Designing a minibinder against a Bacteroidota SRPBCC domain-containing protein

Target, an SRPBCC domain-containing protein: MSYTTMVSINGTTQQVFNAISQHVQKWWGNTDNSVSSVGDEFTTSFDSTYWKFKISEFEPNTKIVWKCIEAKHIHNGYDGIEKEWEGTLVEWVLEEKGQNETILNFAHNGLVPELNCYEICFPAWERFVTQSLKSFVETGTGMPHLS

Starting binder: QSEEEEERERRAERILRQMERLLARLRERLPEFLRSGDEGAFEEFREFFRETFRELARIQYENRDLFPDAAFSFTEIFEAFMAVREEFLERRNR

In silico complex, binder last:
Amino acid sequence: MSYTTMVSINGTTQQVFNAISQHVQKWWGNTDNSVSSVGDEFTTSFDSTYWKFKISEFEPNTKIVWKCIEAKHIHNGYDGIEKEWEGTLVEWVLEEKGQNETILNFAHNGLVPELNCYEICFPAWERFVTQSLKSFVETGTGMPHLS
Amino acid sequence: QSEEEEERERRAERILRQMERLLARLRERLPEFLRSGDEGAFEEFREFFRETFRELARIQYENRDLFPDAAFSFTEIFEAFMAVREEFLERRNR
């Protein structure tokens, strides 16, 4: 089973969508580009770790999918994790629940218990998605890991 | 509405206690794995941790509907689990 989570965010779907397409550095990690269409690429990095993504689906205010096309995952104490994200899909689906309330349905398709990185990536996503991203949209301040 | 919210809170408390018991079980066994000190014991800890983490992940998945609207967060319990793993890794070199 791939990792999934969901979170209620006090903001519009446009605000959440913009956070995920334009402001990834504000809630996740050092990010080199914003994206606006299918085929756009960006790289997010943490020290010597990086993940490069290509946008495979882009439906404004509704859905965006990041395909991991290149990975170098370094984490002390873990072997064989460097490329485990390659080919996986990070899926962001937004549902309007109220005038200023969005339900975010998050899935990392391919982040499964069989991966060696599962137990470090799962908690990290839970924190960044349900707390950092939520805080950025609601207050203007996220809790990214910038190194 | 109010009665439903109270039931969701009771369910969330039960789930949190279940996850905390898993954390307590992991913490209770940590000295046993560290005292042994051989590579077999370190691999046994990794397997026990991985299996326990998978149980937590299953609980999160089955109960994710509780928390879009609730104050309860899975983040803190998962971070507490990772802290035990980090403690194990730091101390296995001693």

All structures here are computed, and every verdict on binding comes from a prediction rather than a measurement.

Mutant 1. Phe42Met with Ala57Gly, both in the binder's second helix, is predicted to be severely damaging relative to the starting design, which remains the running best. Ala57 rests against target Tyr118 and Phe122, while Phe42 has no consistent target partner. The mutant cannot be placed reliably. Glycine may weaken the helix, or methionine may disturb the binder's own packing.

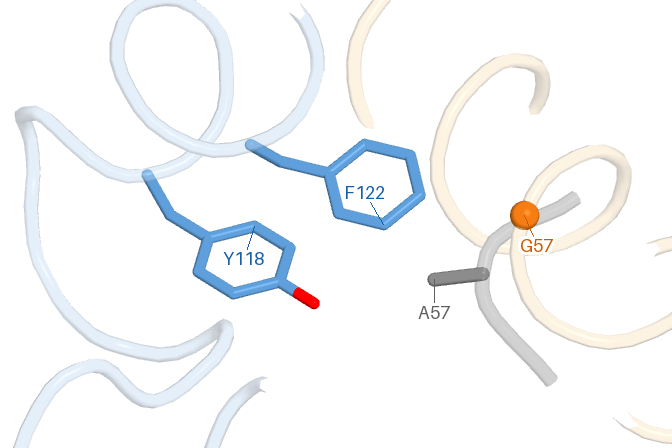
Ala57Gly beside target Tyr118 and Phe122, with the old side chain gray, the new one orange and target residues blue. Only one of the repeated predictions is pictured each time, with dashes for its possible hydrogen bonds; the text follows the consensus of the predictions, so the two can differ.

Mutant 2. Pro68Val, late in the second helix, is predicted to be strongly advantageous and becomes the running best. Valine keeps proline's contacts with target strand residues Met6, Val7 and Ser8, reaches target Ile103, and forms a backbone hydrogen bond with Ser8. Proline has no amide hydrogen to donate, so freeing the backbone plausibly helps.

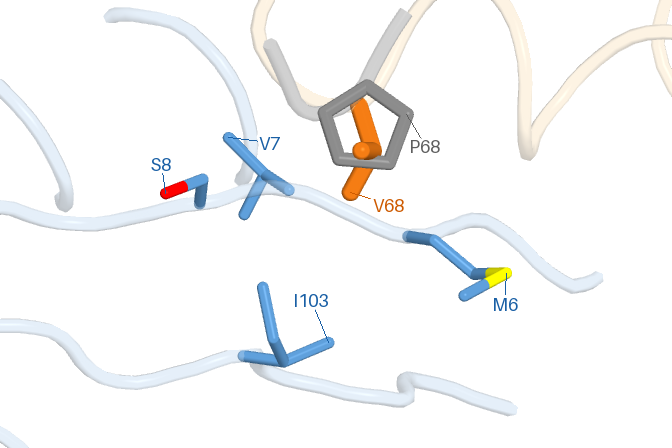
Pro68Val with target Met6, Val7, Ser8 and Ile103.

Mutant 3. Two third-helix edits, Phe78Leu and Met82Glu, are together predicted to be clearly advantageous, and both carry forward. Leu78 retains target Phe122 and Pro123 and adds Glu126. Glu82 still lies against target Pro123 and forms a salt bridge with target Arg127, replacing the one from binder Glu79. Binder Glu86 also gains a hydrogen bond to target His75. Either edit could be responsible.

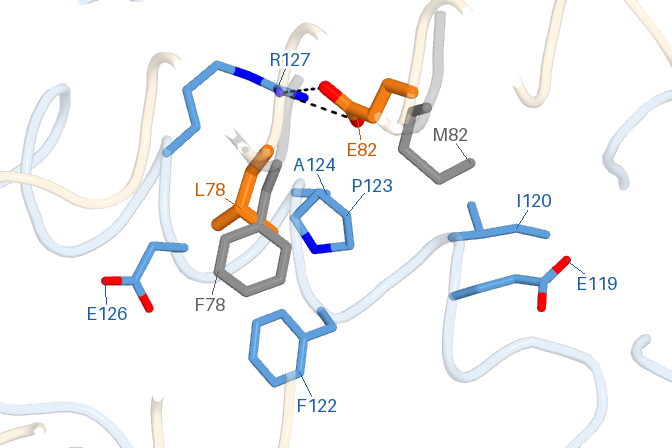
Phe78Leu and Met82Glu with target Phe122, Pro123, Glu126 and Arg127.

Mutant 4. Glu82Leu alone is predicted to be severely damaging. Leucine maintains the contact with target Pro123 but cannot pair with Arg127, and the hydrogen bonds from binder Arg54 and Glu86 disappear too. This suggests that the charge at position 82 matters more than a hydrophobic surface.

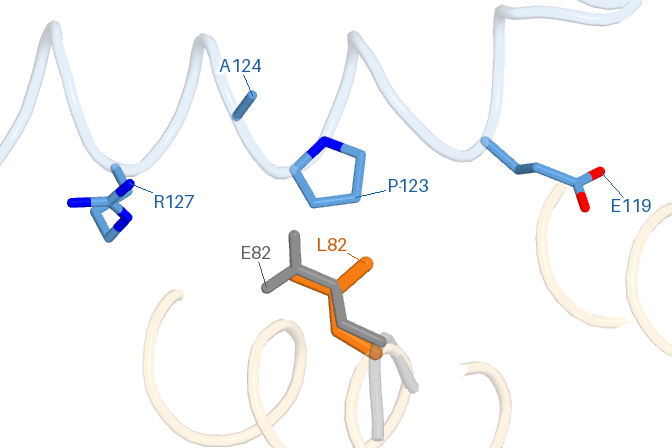
Glu82Leu near target Pro123 and Arg127.

Mutant 5. Arg54Lys, in the second helix, is predicted to be tolerated, with no real change, so the running best stands. Lysine still leans on the target's loop residue Pro113 but loses arginine's hydrogen bond to its backbone. That bond appears dispensable.

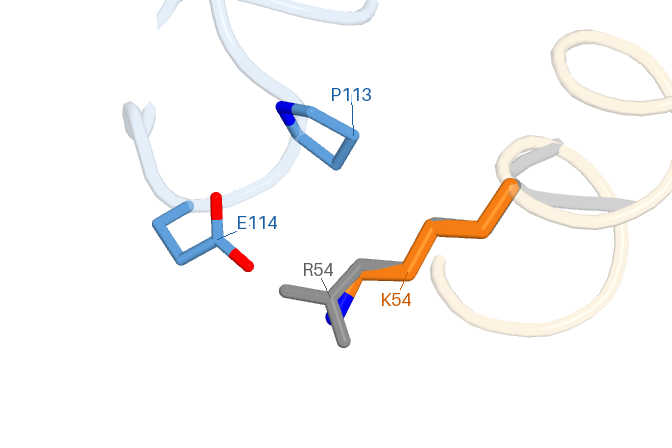
Arg54Lys beside target Pro113 and Glu114.

Mutant 6. The pair Gln60Met and Leu78Trp is predicted to be plainly damaging. Met60, in the second helix, touches target Phe122 and Glu126 but cannot make glutamine's hydrogen bond to the target Thr4 backbone. Trp78 meets the same residues as leucine, while binder Arg54 leaves target Pro113 and Ala57 leaves target Tyr118. The larger ring may be displacing the neighbouring helix, although the lost polar group could also be the cause.

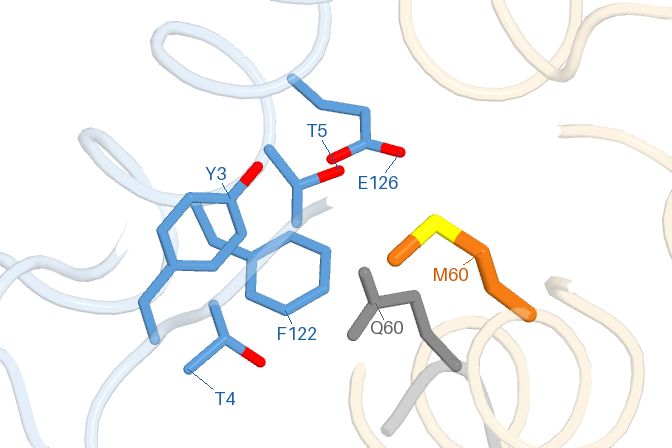
Gln60Met with target Thr4, Phe122 and Glu126.

Mutant 7. Combining Arg50Tyr with Leu78Tyr is predicted to be severely damaging. In the running best, second-helix Arg50 only grazes the target's Pro113 to Asn116 loop and Glu119. No dependable complex emerges for the mutant. Losing a positive charge near acidic residues, or burying a hydroxyl at position 78, might explain this.

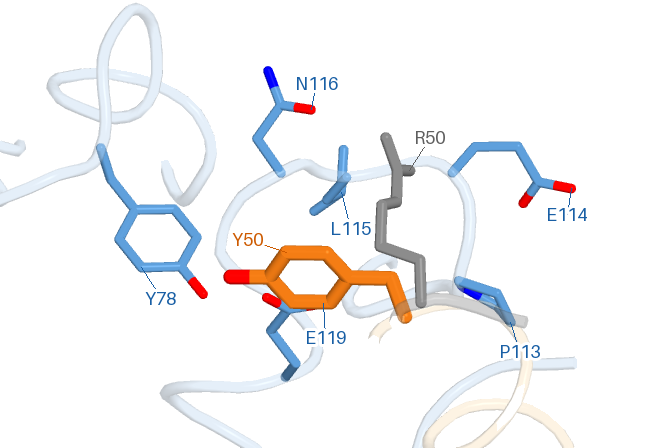
Arg50Tyr overlaid on the earlier design's pose, near target Pro113 to Asn116 and Glu119.

Mutant 8. Phe53Tyr, Val68Tyr and Leu89Phe are jointly predicted to be severely damaging. Phe53, in the second helix, sits against target Tyr118, Glu119, Phe122 and Pro123, and tyrosine loses Tyr118. Tyr68 preserves valine's contacts, while third-helix Phe89 keeps target Tyr78 but loses Gly77. The larger side chains find no new partners, and binder Arg54 and Glu86 lose hydrogen bonds, perhaps through crowding.

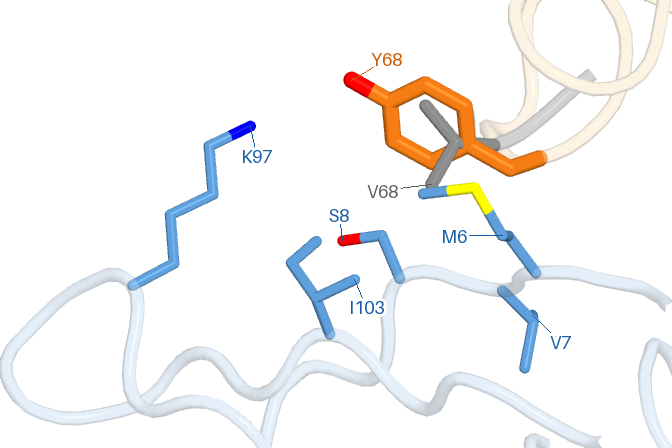
Val68Tyr with target Met6, Val7, Ser8 and Ile103.

Mutant 9. With Phe53Glu and Asn93His, the change is predicted to be severely damaging. The mutant has no trustworthy placement on the target. Asn93, at the end of the third helix, merely brushes target Asn76, so suspicion falls on Glu53, which would put a negative charge on a largely hydrophobic patch beside target Glu119.

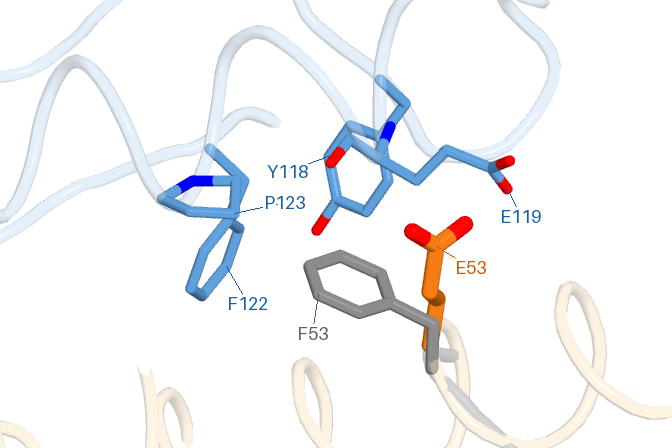
Phe53Glu overlaid on the earlier design's pose, with target Tyr118, Glu119, Phe122 and Pro123.

Mutant 10. Phe53Leu plus Gln60His is predicted to be plainly damaging. The smaller Leu53 no longer reaches target Pro123. His60 touches target Thr5 and Phe122 and hydrogen-bonds to Glu126, but gives up the bond to the Thr4 backbone. The new contacts apparently fail to offset the losses.

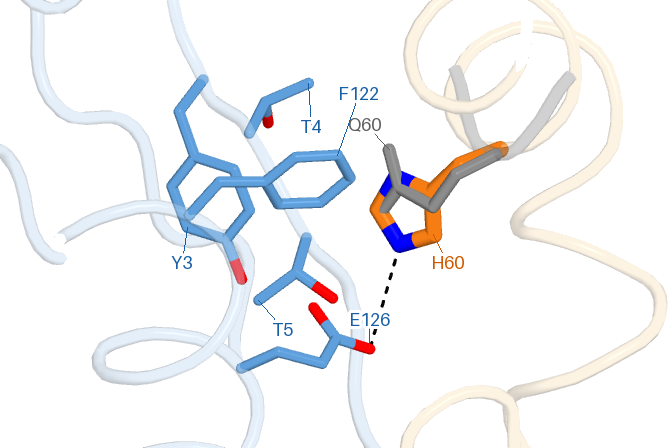
Gln60His with target Thr4, Thr5, Phe122 and Glu126.

Mutant 11. Arg54Lys, Arg64Lys and Asp65Arg, all in the second helix, are predicted to be clearly advantageous and give a new running best. Lys54 again keeps only its packing against target Pro113. Where Arg64 touched just target Thr4, Lys64 hydrogen-bonds to it and extends along Thr5 and Met6. Arg65 also reaches Met6, whereas aspartate had no regular partner. Since Arg54Lys alone was neutral, the gain probably comes from position 64, 65 or both. It comes even though binder Val68 loses target Val7 and its backbone bond to Ser8.

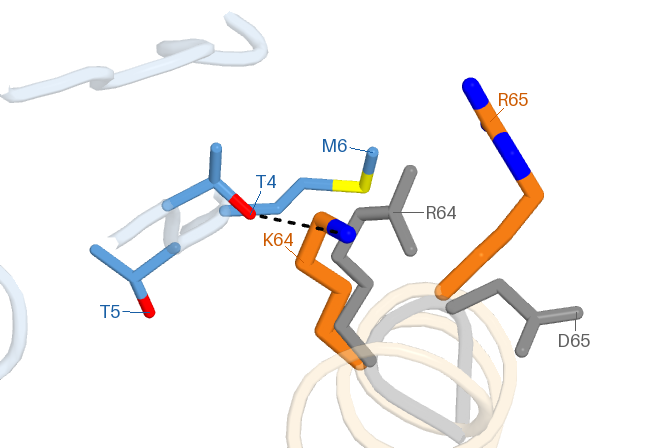
Arg64Lys and Asp65Arg along target Thr4, Thr5 and Met6.

Mutant 12. Phe53Met with Phe72Glu is predicted to be plainly damaging. Met53 loses target Tyr118 but keeps Glu119, Phe122 and Pro123. Phe72, in the loop before the third helix, has no lasting target contact, and glutamate only skims target Gln131. Binder Thr75 loses its hydrogen bond to Gln131, and Lys64 loses packing against target Thr4 and Thr5, hinting that this region has shifted.

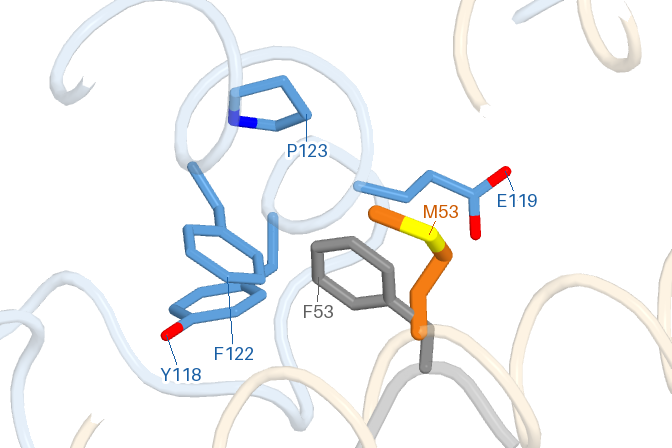
Phe53Met with target Tyr118, Glu119, Phe122 and Pro123.

Mutant 13. The combination of Phe53Ile, Ala57Ile and Val68His is predicted to be plainly damaging. Ile53 keeps only target Glu119. Ile57 adds target Pro113 and His68 adds target Val7, but binder Lys54 leaves Pro113 and Thr75 again loses its bond to target Gln131. Extra bulk at 57 seemingly cannot replace the coverage lost at 53.

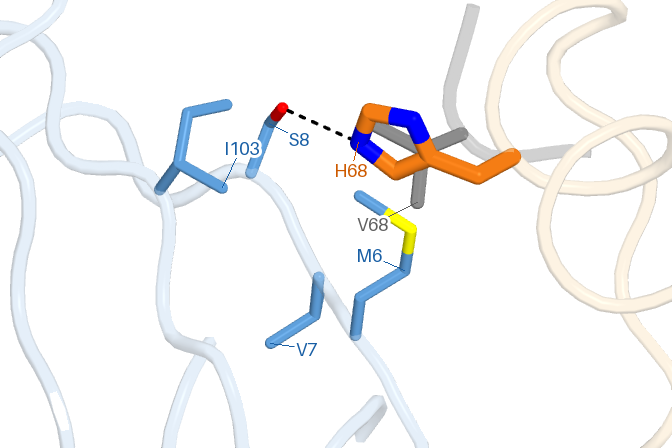
Val68His with target Met6, Val7, Ser8 and Ile103.

Mutant 14. Tyr61Phe, Lys64Ser and Phe74Thr are together predicted to be severely damaging. Phe61, in the second helix, keeps target Met1 and adds Thr4. Ser64, however, loses lysine's hold on the target strand, and third-helix Thr74 scarcely reaches target Glu126, which phenylalanine lay against. Binder Gln60 and Thr75 also lose hydrogen bonds. The shorter side chains likely leave gaps.

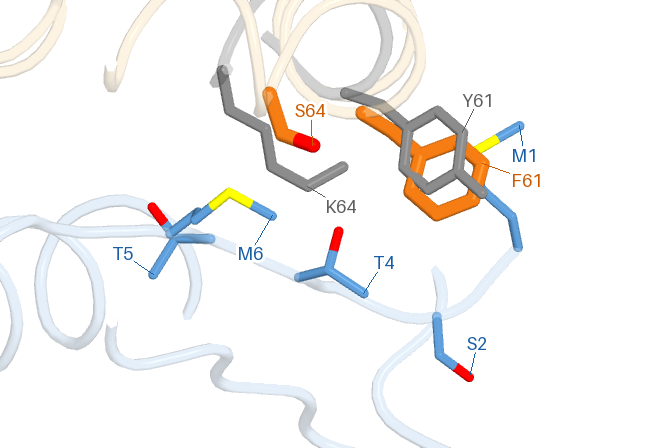
Tyr61Phe and Lys64Ser near target Met1, Thr4, Thr5 and Met6.

Mutant 15. Asp38Thr, Phe53Met and Asn93Asp are predicted to be tolerated, making little difference, and are not kept. Neither Thr38, in a loop, nor Asp93 engages the target consistently. Met53 again loses target Tyr118, while binder Leu56 picks up target Phe122 and Arg50 bonds to the target Glu114 backbone. Methionine can apparently serve here, which points toward Phe72Glu as the problem in mutant 12.

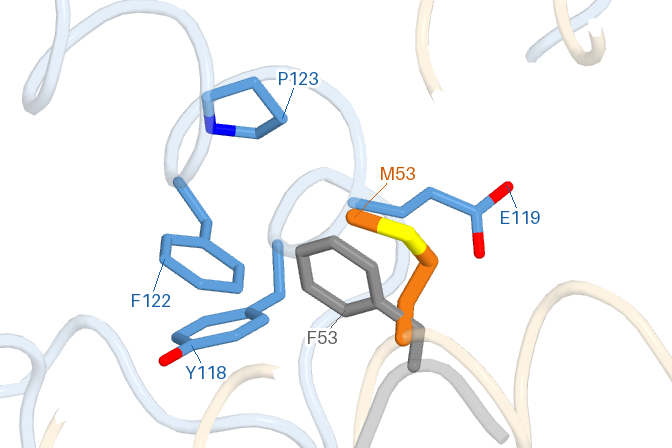
Phe53Met beside target Tyr118, Glu119, Phe122 and Pro123.

Mutant 16. Taken together, Phe53Tyr, Tyr61Phe and Glu82Met are predicted to be severely damaging. Tyr53 loses target Tyr118, and Phe61 keeps target Met1. Met82 touches target Pro123 but forfeits the Arg127 salt bridge, echoing mutant 4. That loss is a likely contributor, though the tyrosine hydroxyl or binder Thr75's lost bond to target Gln131 may share the blame.

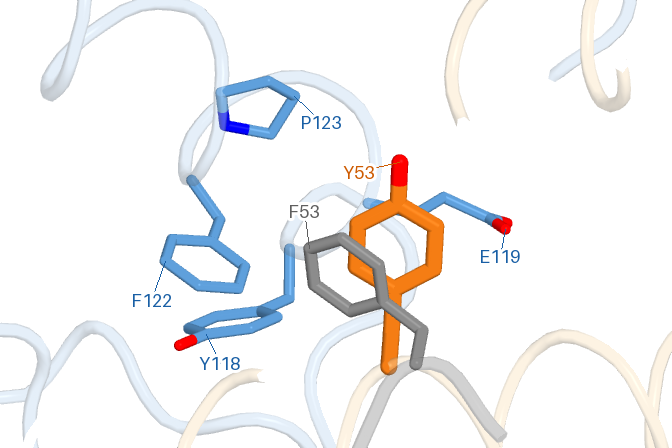
Phe53Tyr with target Tyr118, Glu119, Phe122 and Pro123.

Mutant 17. Thr75Leu, early in the third helix, is predicted to be severely damaging by itself. Threonine touches target Gln131 and hydrogen-bonds to it. Leucine cannot make that bond and instead meets target Pro123, with the binder in a different pose. A small polar side chain here probably helps set the binder's position.

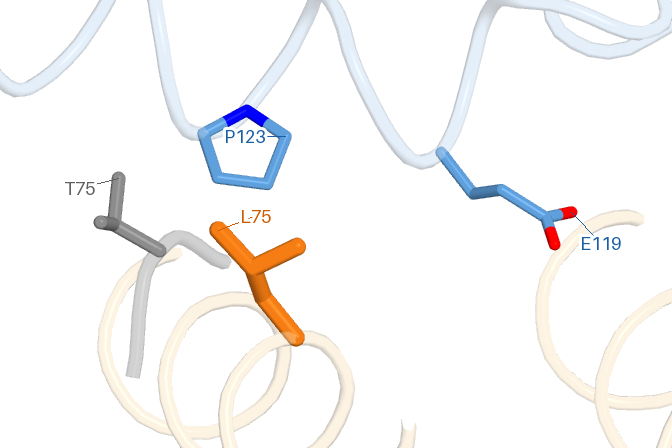
Thr75Leu near target Glu119 and Pro123, with the old binder overlaid on the new pose.

The overall best is mutant 11, which carries Arg54Lys, Arg64Lys, Asp65Arg, Pro68Val, Phe78Leu and Met82Glu. It has a confidently modelled interface and is predicted to bind far better than the starting design.

Final binder: QSEEEEERERRAERILRQMERLLARLRERLPEFLRSGDEGAFEEFREFFRETFKELARIQYENKRLFVDAAFSFTEILEAFEAVREEFLERRNR

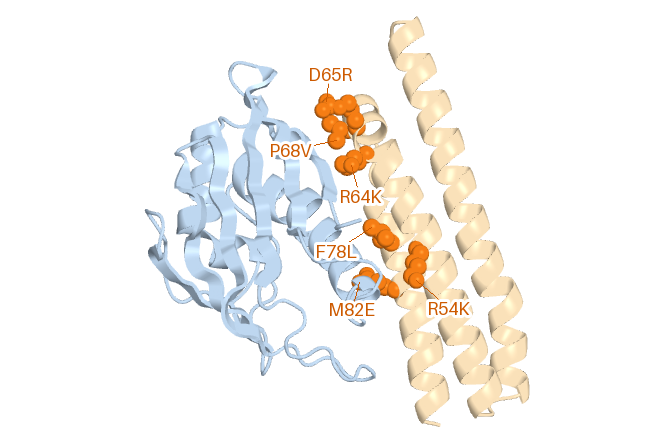
The final complex, with the target pale blue, the binder pale orange and side chains that differ from the start as orange spheres.

The predictions favor a hydrophobic centre covering target Tyr118, Phe122 and Pro123: phenylalanine at binder position 53 (methionine appears acceptable), alanine at 57 and leucine at 78. Around it they favor polar partners, most clearly Glu82 for target Arg127 and Thr75 for target Gln131, along with Gln60 for the target Thr4 backbone. Along the target's Thr4 to Met6 strand, they favor valine over proline at 68, and the long side chains of Lys64 and Arg65. Position 54 accepts arginine or lysine.

The firmest warnings are against leucine at 75 or 82, each tested alone. Evidence from combined edits also argues, less certainly, against glutamate or tyrosine at 53, glycine at 57, tryptophan or tyrosine at 78, short side chains at 64 and 74, and an acidic replacement for Phe72.